Researcher: The target is a DUF5666 domain-containing protein from Alphaproteobacteria.

Target sequence: MENTMNNVQFTRRAAIGAASAALLASTTAFAHHGWAWTEDETYQLTGAIEDIYLGNPHARLKIKAADGVWDVDLAPPARTLRAGFDESAAKVGDAVTATGNRSRDHGQRVMKAVTIEVNGKRYDVYPDRVRPS

Starting minibinder: QSPEERRLYQEFVALERAFQAALERGPSLEDLREFRERFLQLIRKVQRQGSDAELYRQAGDYLEYIQEMMRELAEAEAAAAAQ

Modeller: All structures and binding effects here are predicted by computation rather than measured.

Researcher: The first step is E64M+R71M+E75Y, all in the binder's third helix. What happens?

Modeller: Computed binding stays about level, so the starting design remains the incumbent. Binder E64 gives up its salt bridge to target K112 and hydrogen bond to Y126, and the methionine rests against G34. M71 trades an arginine near the target's like-charged R79 and R82 for packing on L23, L24 and T27, while Y75 only grazes L24. Binder D61 takes over the K112 bridge, so losses and gains may cancel.

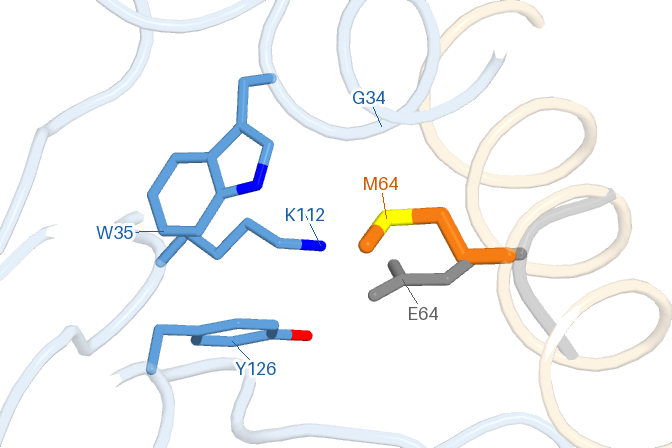
E64M near target G34, K112 and Y126, with the old binder overlaid on the new pose: old side chain gray, new one orange, target residues blue. Each close-up shows one of several predicted models, with close polar atoms joined by dashes; the text follows the consensus of the predictions, so the two can differ.

Researcher: What about E37A+R44Y, in helix 2, with Y62F in helix 3?

Modeller: The predicted effect is neutral, and the incumbent stays. Binder positions 37 and 44 have no lasting target contact before or after. F62 packs on target P57 as the tyrosine did, suggesting the hydroxyl is dispensable. The pose shifts, changing which binder residues hydrogen-bond to target N56 and H58.

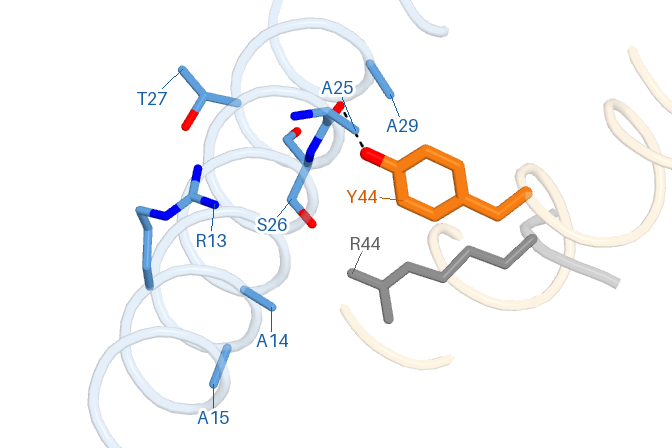
R44Y with target R13, S26, T27 and A29.

Researcher: And E37L+R57F+L63A?

Modeller: That is a poorer predicted binder, with no reliable placement on the target. In the incumbent's third helix, R57 lies against target W37 and V110 and forms a salt bridge with D73, while L63 packs on F30. Phenylalanine cannot pair with D73, and alanine offers F30 less surface. Either could matter, but the swaps aren't separated.

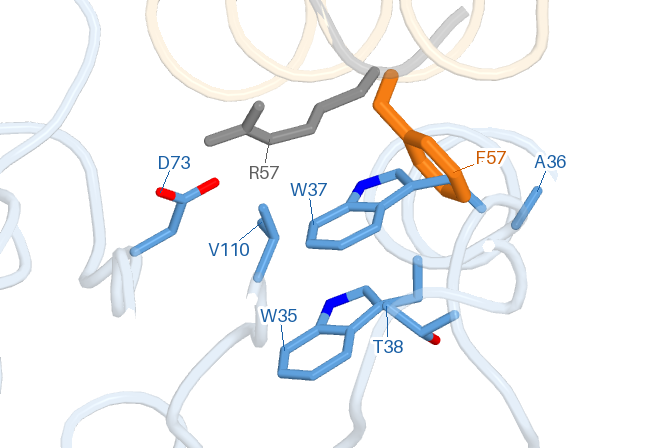
R57F overlaid on the earlier pose, near target W37, D73 and V110.

Researcher: How does E64P do alone?

Modeller: Computed binding goes down sharply, and the pose becomes uncertain. The binder's glutamate touched target P76, K112 and Y126, but the step containing methionine lost those contacts at no net cost. The likelier problem is proline itself, which lacks a backbone amide hydrogen and can disrupt the middle of helix 3.

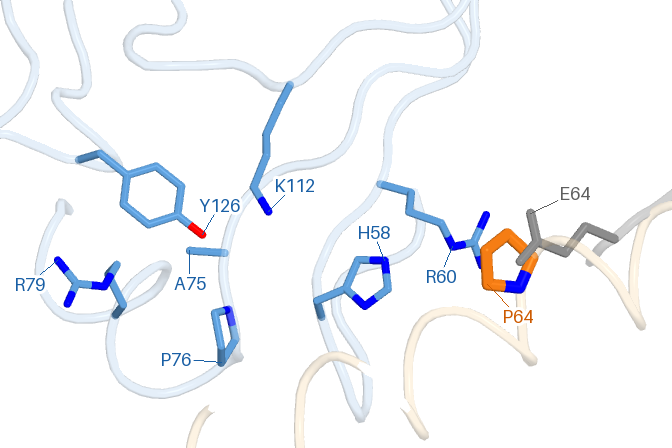
E64P with target P76, K112 and Y126.

Researcher: Next is R36F+R57K+Y62H.

Modeller: It brings a large predicted loss, with no dependable pose. Binder R36, in helix 2, had packed on target F30, and Y62 on P57. Lysine keeps the charge at 57 but lacks arginine's flat guanidinium group, which may suit W37 and D73 better. The other two swaps could equally be responsible.

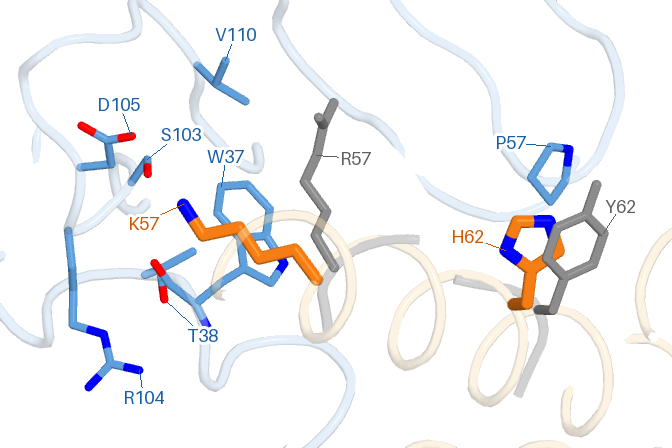
R57K and Y62H overlaid on the earlier pose, near target W37, P57 and V110.

Researcher: What does I43V+R57E+E75R give?

Modeller: The modelled interaction gets much weaker, leaving no trustworthy pose. Binder I43, in helix 2, only brushed target H33, and E75 had no stable partner. That makes R57E the natural suspect, since it would put a negative charge beside target D73.

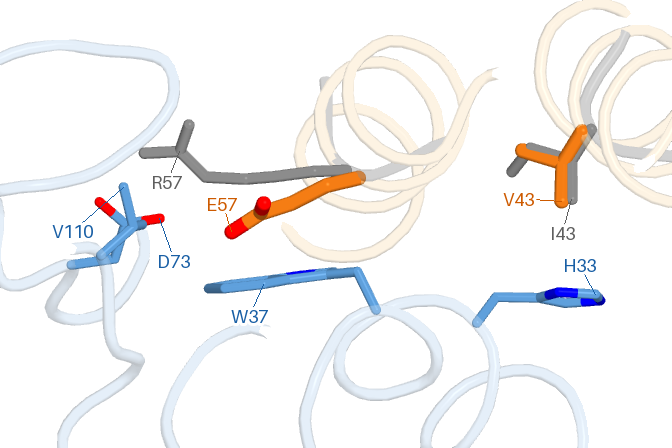
R57E and I43V overlaid on the earlier pose, near target H33, W37, D73 and V110.

Researcher: And R36H+R44D+E64D?

Modeller: The predicted effect is negative, and the binder's placement is unclear. The swaps remove two arginines from helix 2, including the one on target F30, and shorten the acid that reached target K112 and Y126. Which change matters is unresolved.

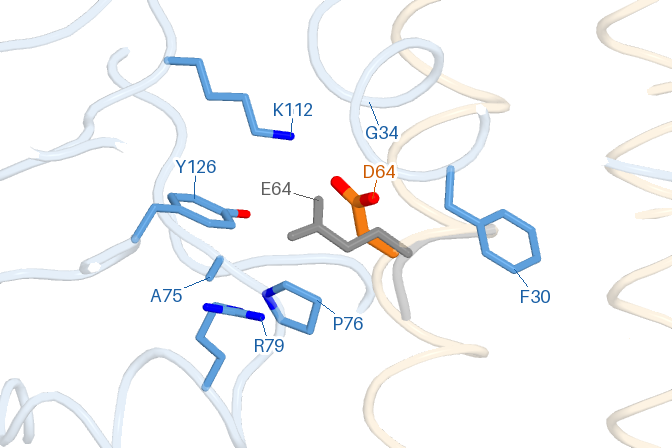
E64D overlaid on the earlier pose, near target P76, K112 and Y126.

Researcher: How about Q20N+Y62V+Y65F?

Modeller: This is a far poorer predicted binder, without a credible pose. All three positions faced one target loop: Q20, from helix 1, hydrogen-bonded to N56, Y62 packed on P57, and Y65 covered both, along with P76 and P77. Aromatic rings sit well against prolines, so losing the ring at 62 may contribute, as may the shorter reach at 20.

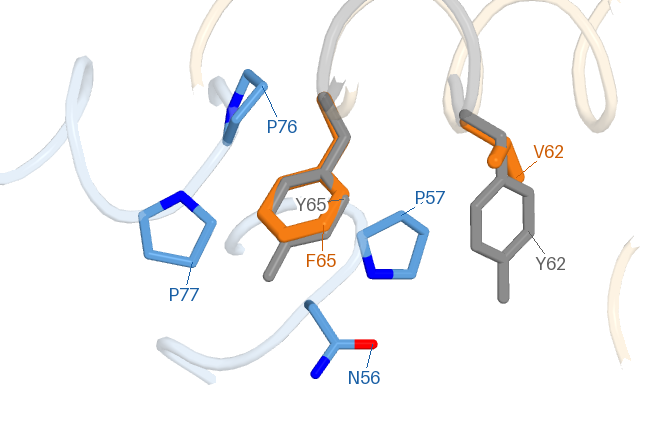
Y65F and Y62V overlaid on the earlier pose, near target N56, P57, P76 and P77.

Researcher: What comes of R44K+Y56F+E64N?

Modeller: Computed binding falls steeply, and no convincing pose emerges. In helix 3, Y56F removes the hydroxyl from a residue that hydrogen-bonded to target H33, and E64N removes the charge that paired with K112. Losing both together may be costly, though neither is tested alone.

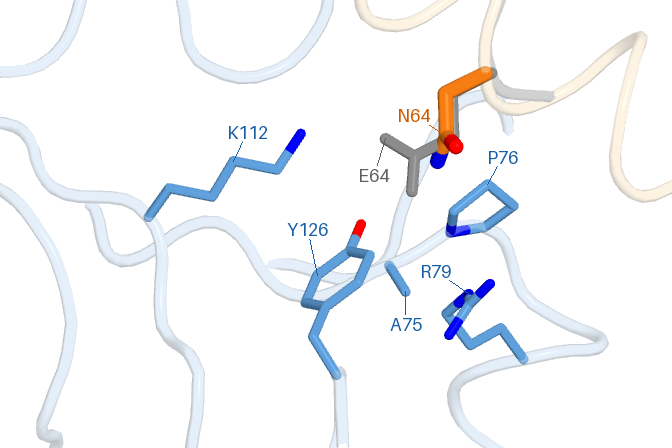
E64N overlaid on the earlier pose, near target P76, K112 and Y126.

Researcher: Then R44L+L63D+E72R?

Modeller: The predicted effect is strongly negative, with the pose unresolved. L63D replaces the binder's hydrophobic contact on target F30 with a charge. E72R puts a positive side chain in helix 3 where glutamate skimmed target A78 and the positive R82. Both look chemically unfavorable.

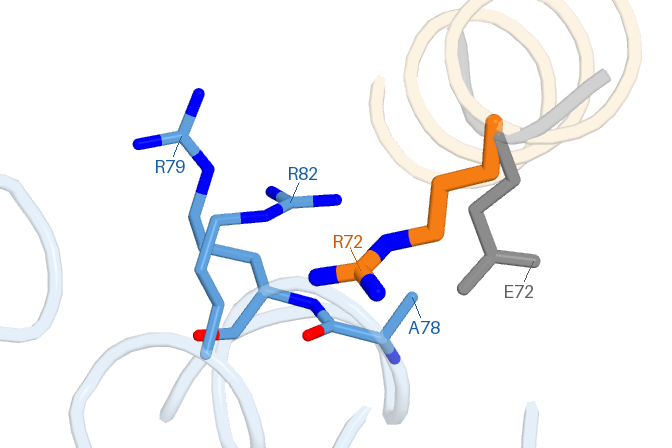
E72R overlaid on the earlier pose, near target A78, R79 and R82.

Researcher: What happens with R44Q+Y56Q+E68I?

Modeller: A large predicted loss follows, and the binder finds no clear position. Its E68, in helix 3, formed salt bridges with target R79 and R82, which isoleucine cannot do. Y56Q also removes the ring that lay on target A36. The lost charge pairing is one plausible cause.

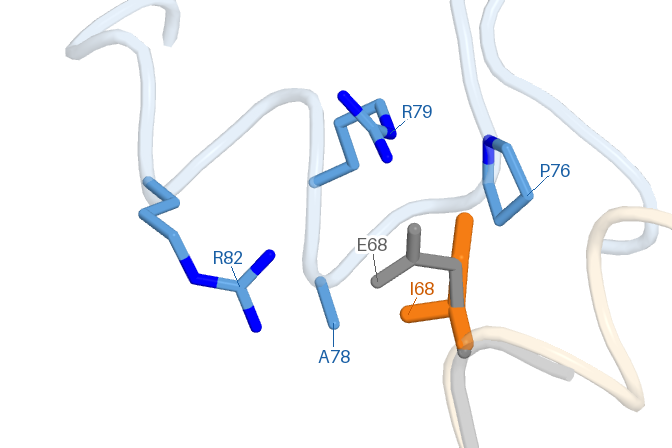
E68I overlaid on the earlier pose, near target P76, R79 and R82.

Researcher: And R57L by itself?

Modeller: The modelled interaction becomes far weaker, with no reliable pose. This isolates binder position 57. Leucine could offer hydrophobic surface to target W37 and V110, but no salt bridge to D73. The site seems to need arginine's combination of reach, packing and charge.

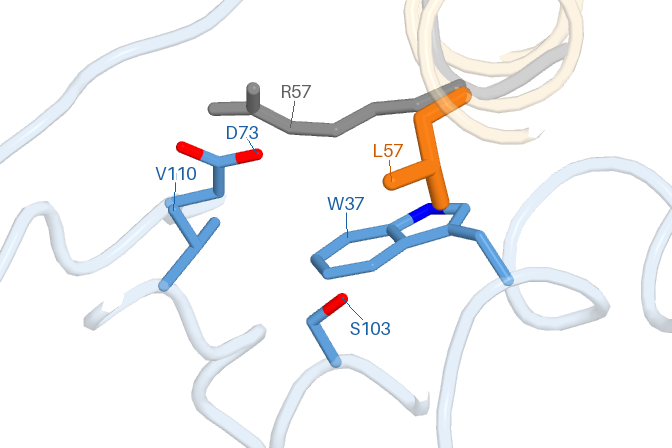
R57L overlaid on the earlier pose, near target W37, D73 and V110.

Researcher: What about Y56Q+R57F+E72L?

Modeller: Computed binding drops a long way, and the pose is again doubtful. The binder loses the tyrosine that met target H33 and A36, the arginine that paired with D73, and a marginal contact at 72. This fits a need for R57 without proving it. The starting design is still the incumbent.

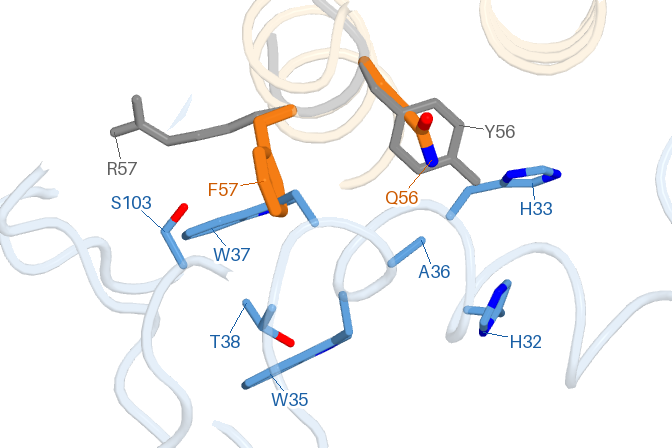
R57F and Y56Q overlaid on the earlier pose, near target H33, A36 and W37.

Researcher: How does G60S fare?

Modeller: It gives a large predicted gain and becomes the incumbent. The glycine, in binder helix 3, made no lasting target contact. Serine packs against target H33 and hydrogen-bonds to its backbone, so a small polar side chain apparently fills an unused spot. Replacing flexible glycine may also steady the helix.

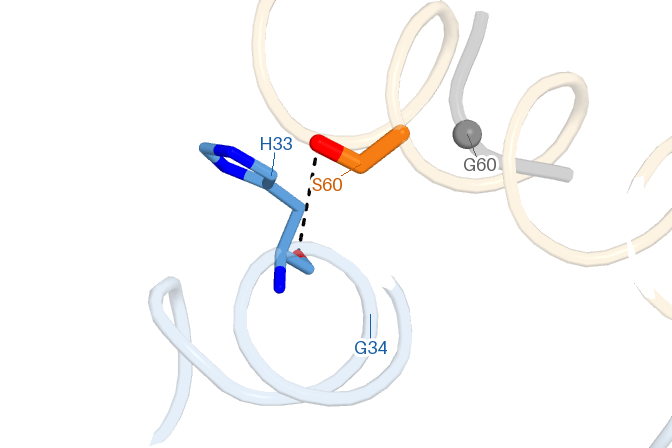
G60S with target H33 and G34.

Researcher: Now Q67F, on that background?

Modeller: The modelled interaction is about as strong as before, so the swap isn't kept. The glutamine in helix 3 hydrogen-bonded to the backbone of target S26 and packed on F30. Phenylalanine keeps F30 and adds T27, perhaps making up in packing for the lost bond.

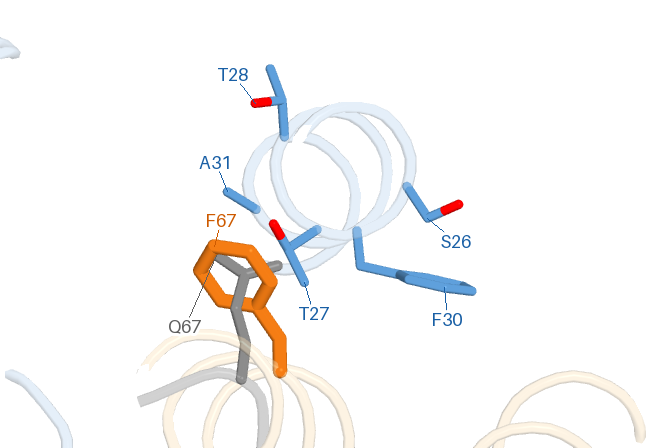
Q67F with target S26, T27 and F30.

Researcher: And D52E?

Modeller: There is no appreciable predicted change, and the incumbent stands. This binder loop position keeps its charge, and neither acid holds a contact with the target.

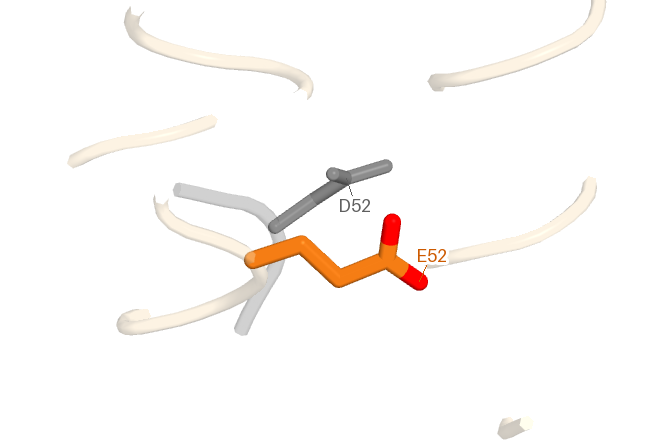
D52E, with no target residue close enough to draw.

Researcher: What does L40A+G50P+D61I do?

Modeller: It makes a better predicted binder, and all three swaps carry forward. In helix 3, D61 packed on target P57 and H58 and hydrogen-bonded to H58, but sat near the like-charged D73. Isoleucine keeps the packing and gives up both the bond and the repulsion, plausibly a good trade. Binder A40, in helix 2, still touches target F30, and loop residue P50 just brushes R104 and D105. The pose also shifts, with binder Y65 gaining a hydrogen bond to N56 as Q20 loses one and Y56 loses its bond to H33, so no single swap earns the credit.

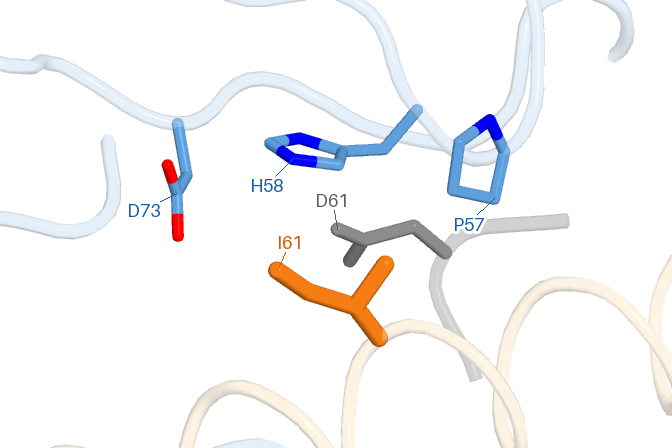
D61I with target P57, H58 and D73.

Researcher: And P50G+Y56L+E64D?

Modeller: Computed binding goes up, making this the incumbent. The binder's loop regains its glycine, and L56 keeps only target W37 of the tyrosine's contacts with H33, A36 and W37. D64 loses Y126, retains P76 and the K112 salt bridge, and gains a hydrogen bond to H58. In the shifted pose, binder Q47 picks up target A36. E64D also appeared in a losing step, so its value may depend on the accompanying residues.

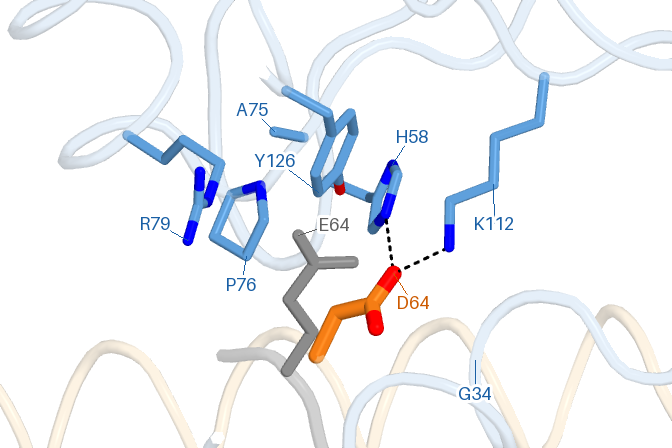
E64D with target H58, P76, K112 and Y126.

Researcher: What about R71Y?

Modeller: The predicted effect is roughly nil, so the incumbent stays. Tyrosine removes a positive charge in helix 3 beside target R82, still packs on that residue and adds L24, while binder R36 loses its packing on S26. The contacts don't explain why relieving the like charge brings no benefit.

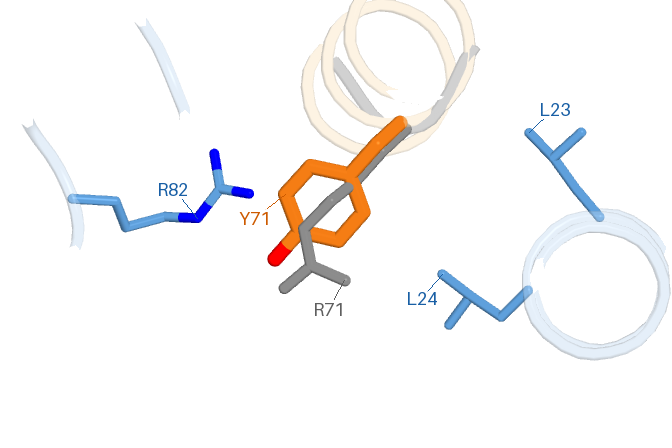
R71Y with target L23, L24 and R82.

Researcher: Which design is best overall?

Modeller: The one carrying L40A+Y56L+S60's original swap G60S+D61I+E64D. It is a far better predicted binder than the start, with a confidently modelled interface.

Final sequence: QSPEERRLYQEFVALERAFQAALERGPSLEDLREFRERFAQLIRKVQRQGSDAELLRQASIYLDYIQEMMRELAEAEAAAAAQ

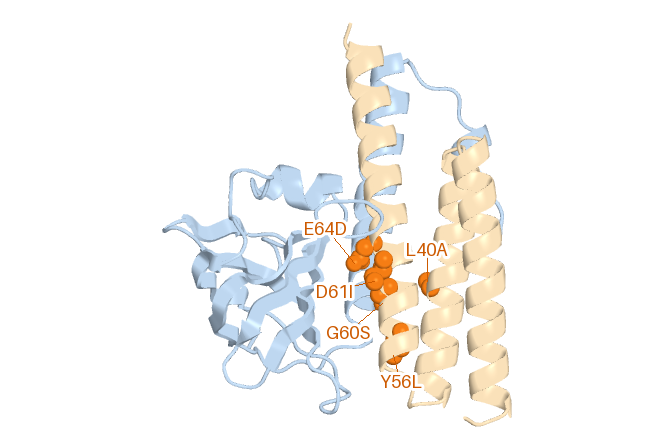
The final complex, with the target pale blue, the binder pale orange and side chains that differ from the start as orange spheres.

Researcher: So what does this target want from a binder?

Modeller: The predictions favor an interface carried by an unbroken third helix, with helix 2 supporting it around target F30 and H33. The firmest evidence is for arginine at binder position 57, against target W37, V110 and D73, and serine at 60, bonding to the H33 backbone.

Combined swaps and contacts suggest a hydrophobic residue at 61 and aromatic rings at 62 and 65 around target P57, hydrophobic side chains at 56 for W37 and at 63 near F30 and H33, and glutamate at 68 for R79 and R82. An acid at 64 pairs with K112, though it isn't indispensable. Binder positions 52, 67 and 71 tolerate the swaps tried.

The predictions argue against proline within helix 3 and against replacing R57. More tentatively, they disfavor acids near target D73, a charge at binder position 63, and added positive charge facing target R82.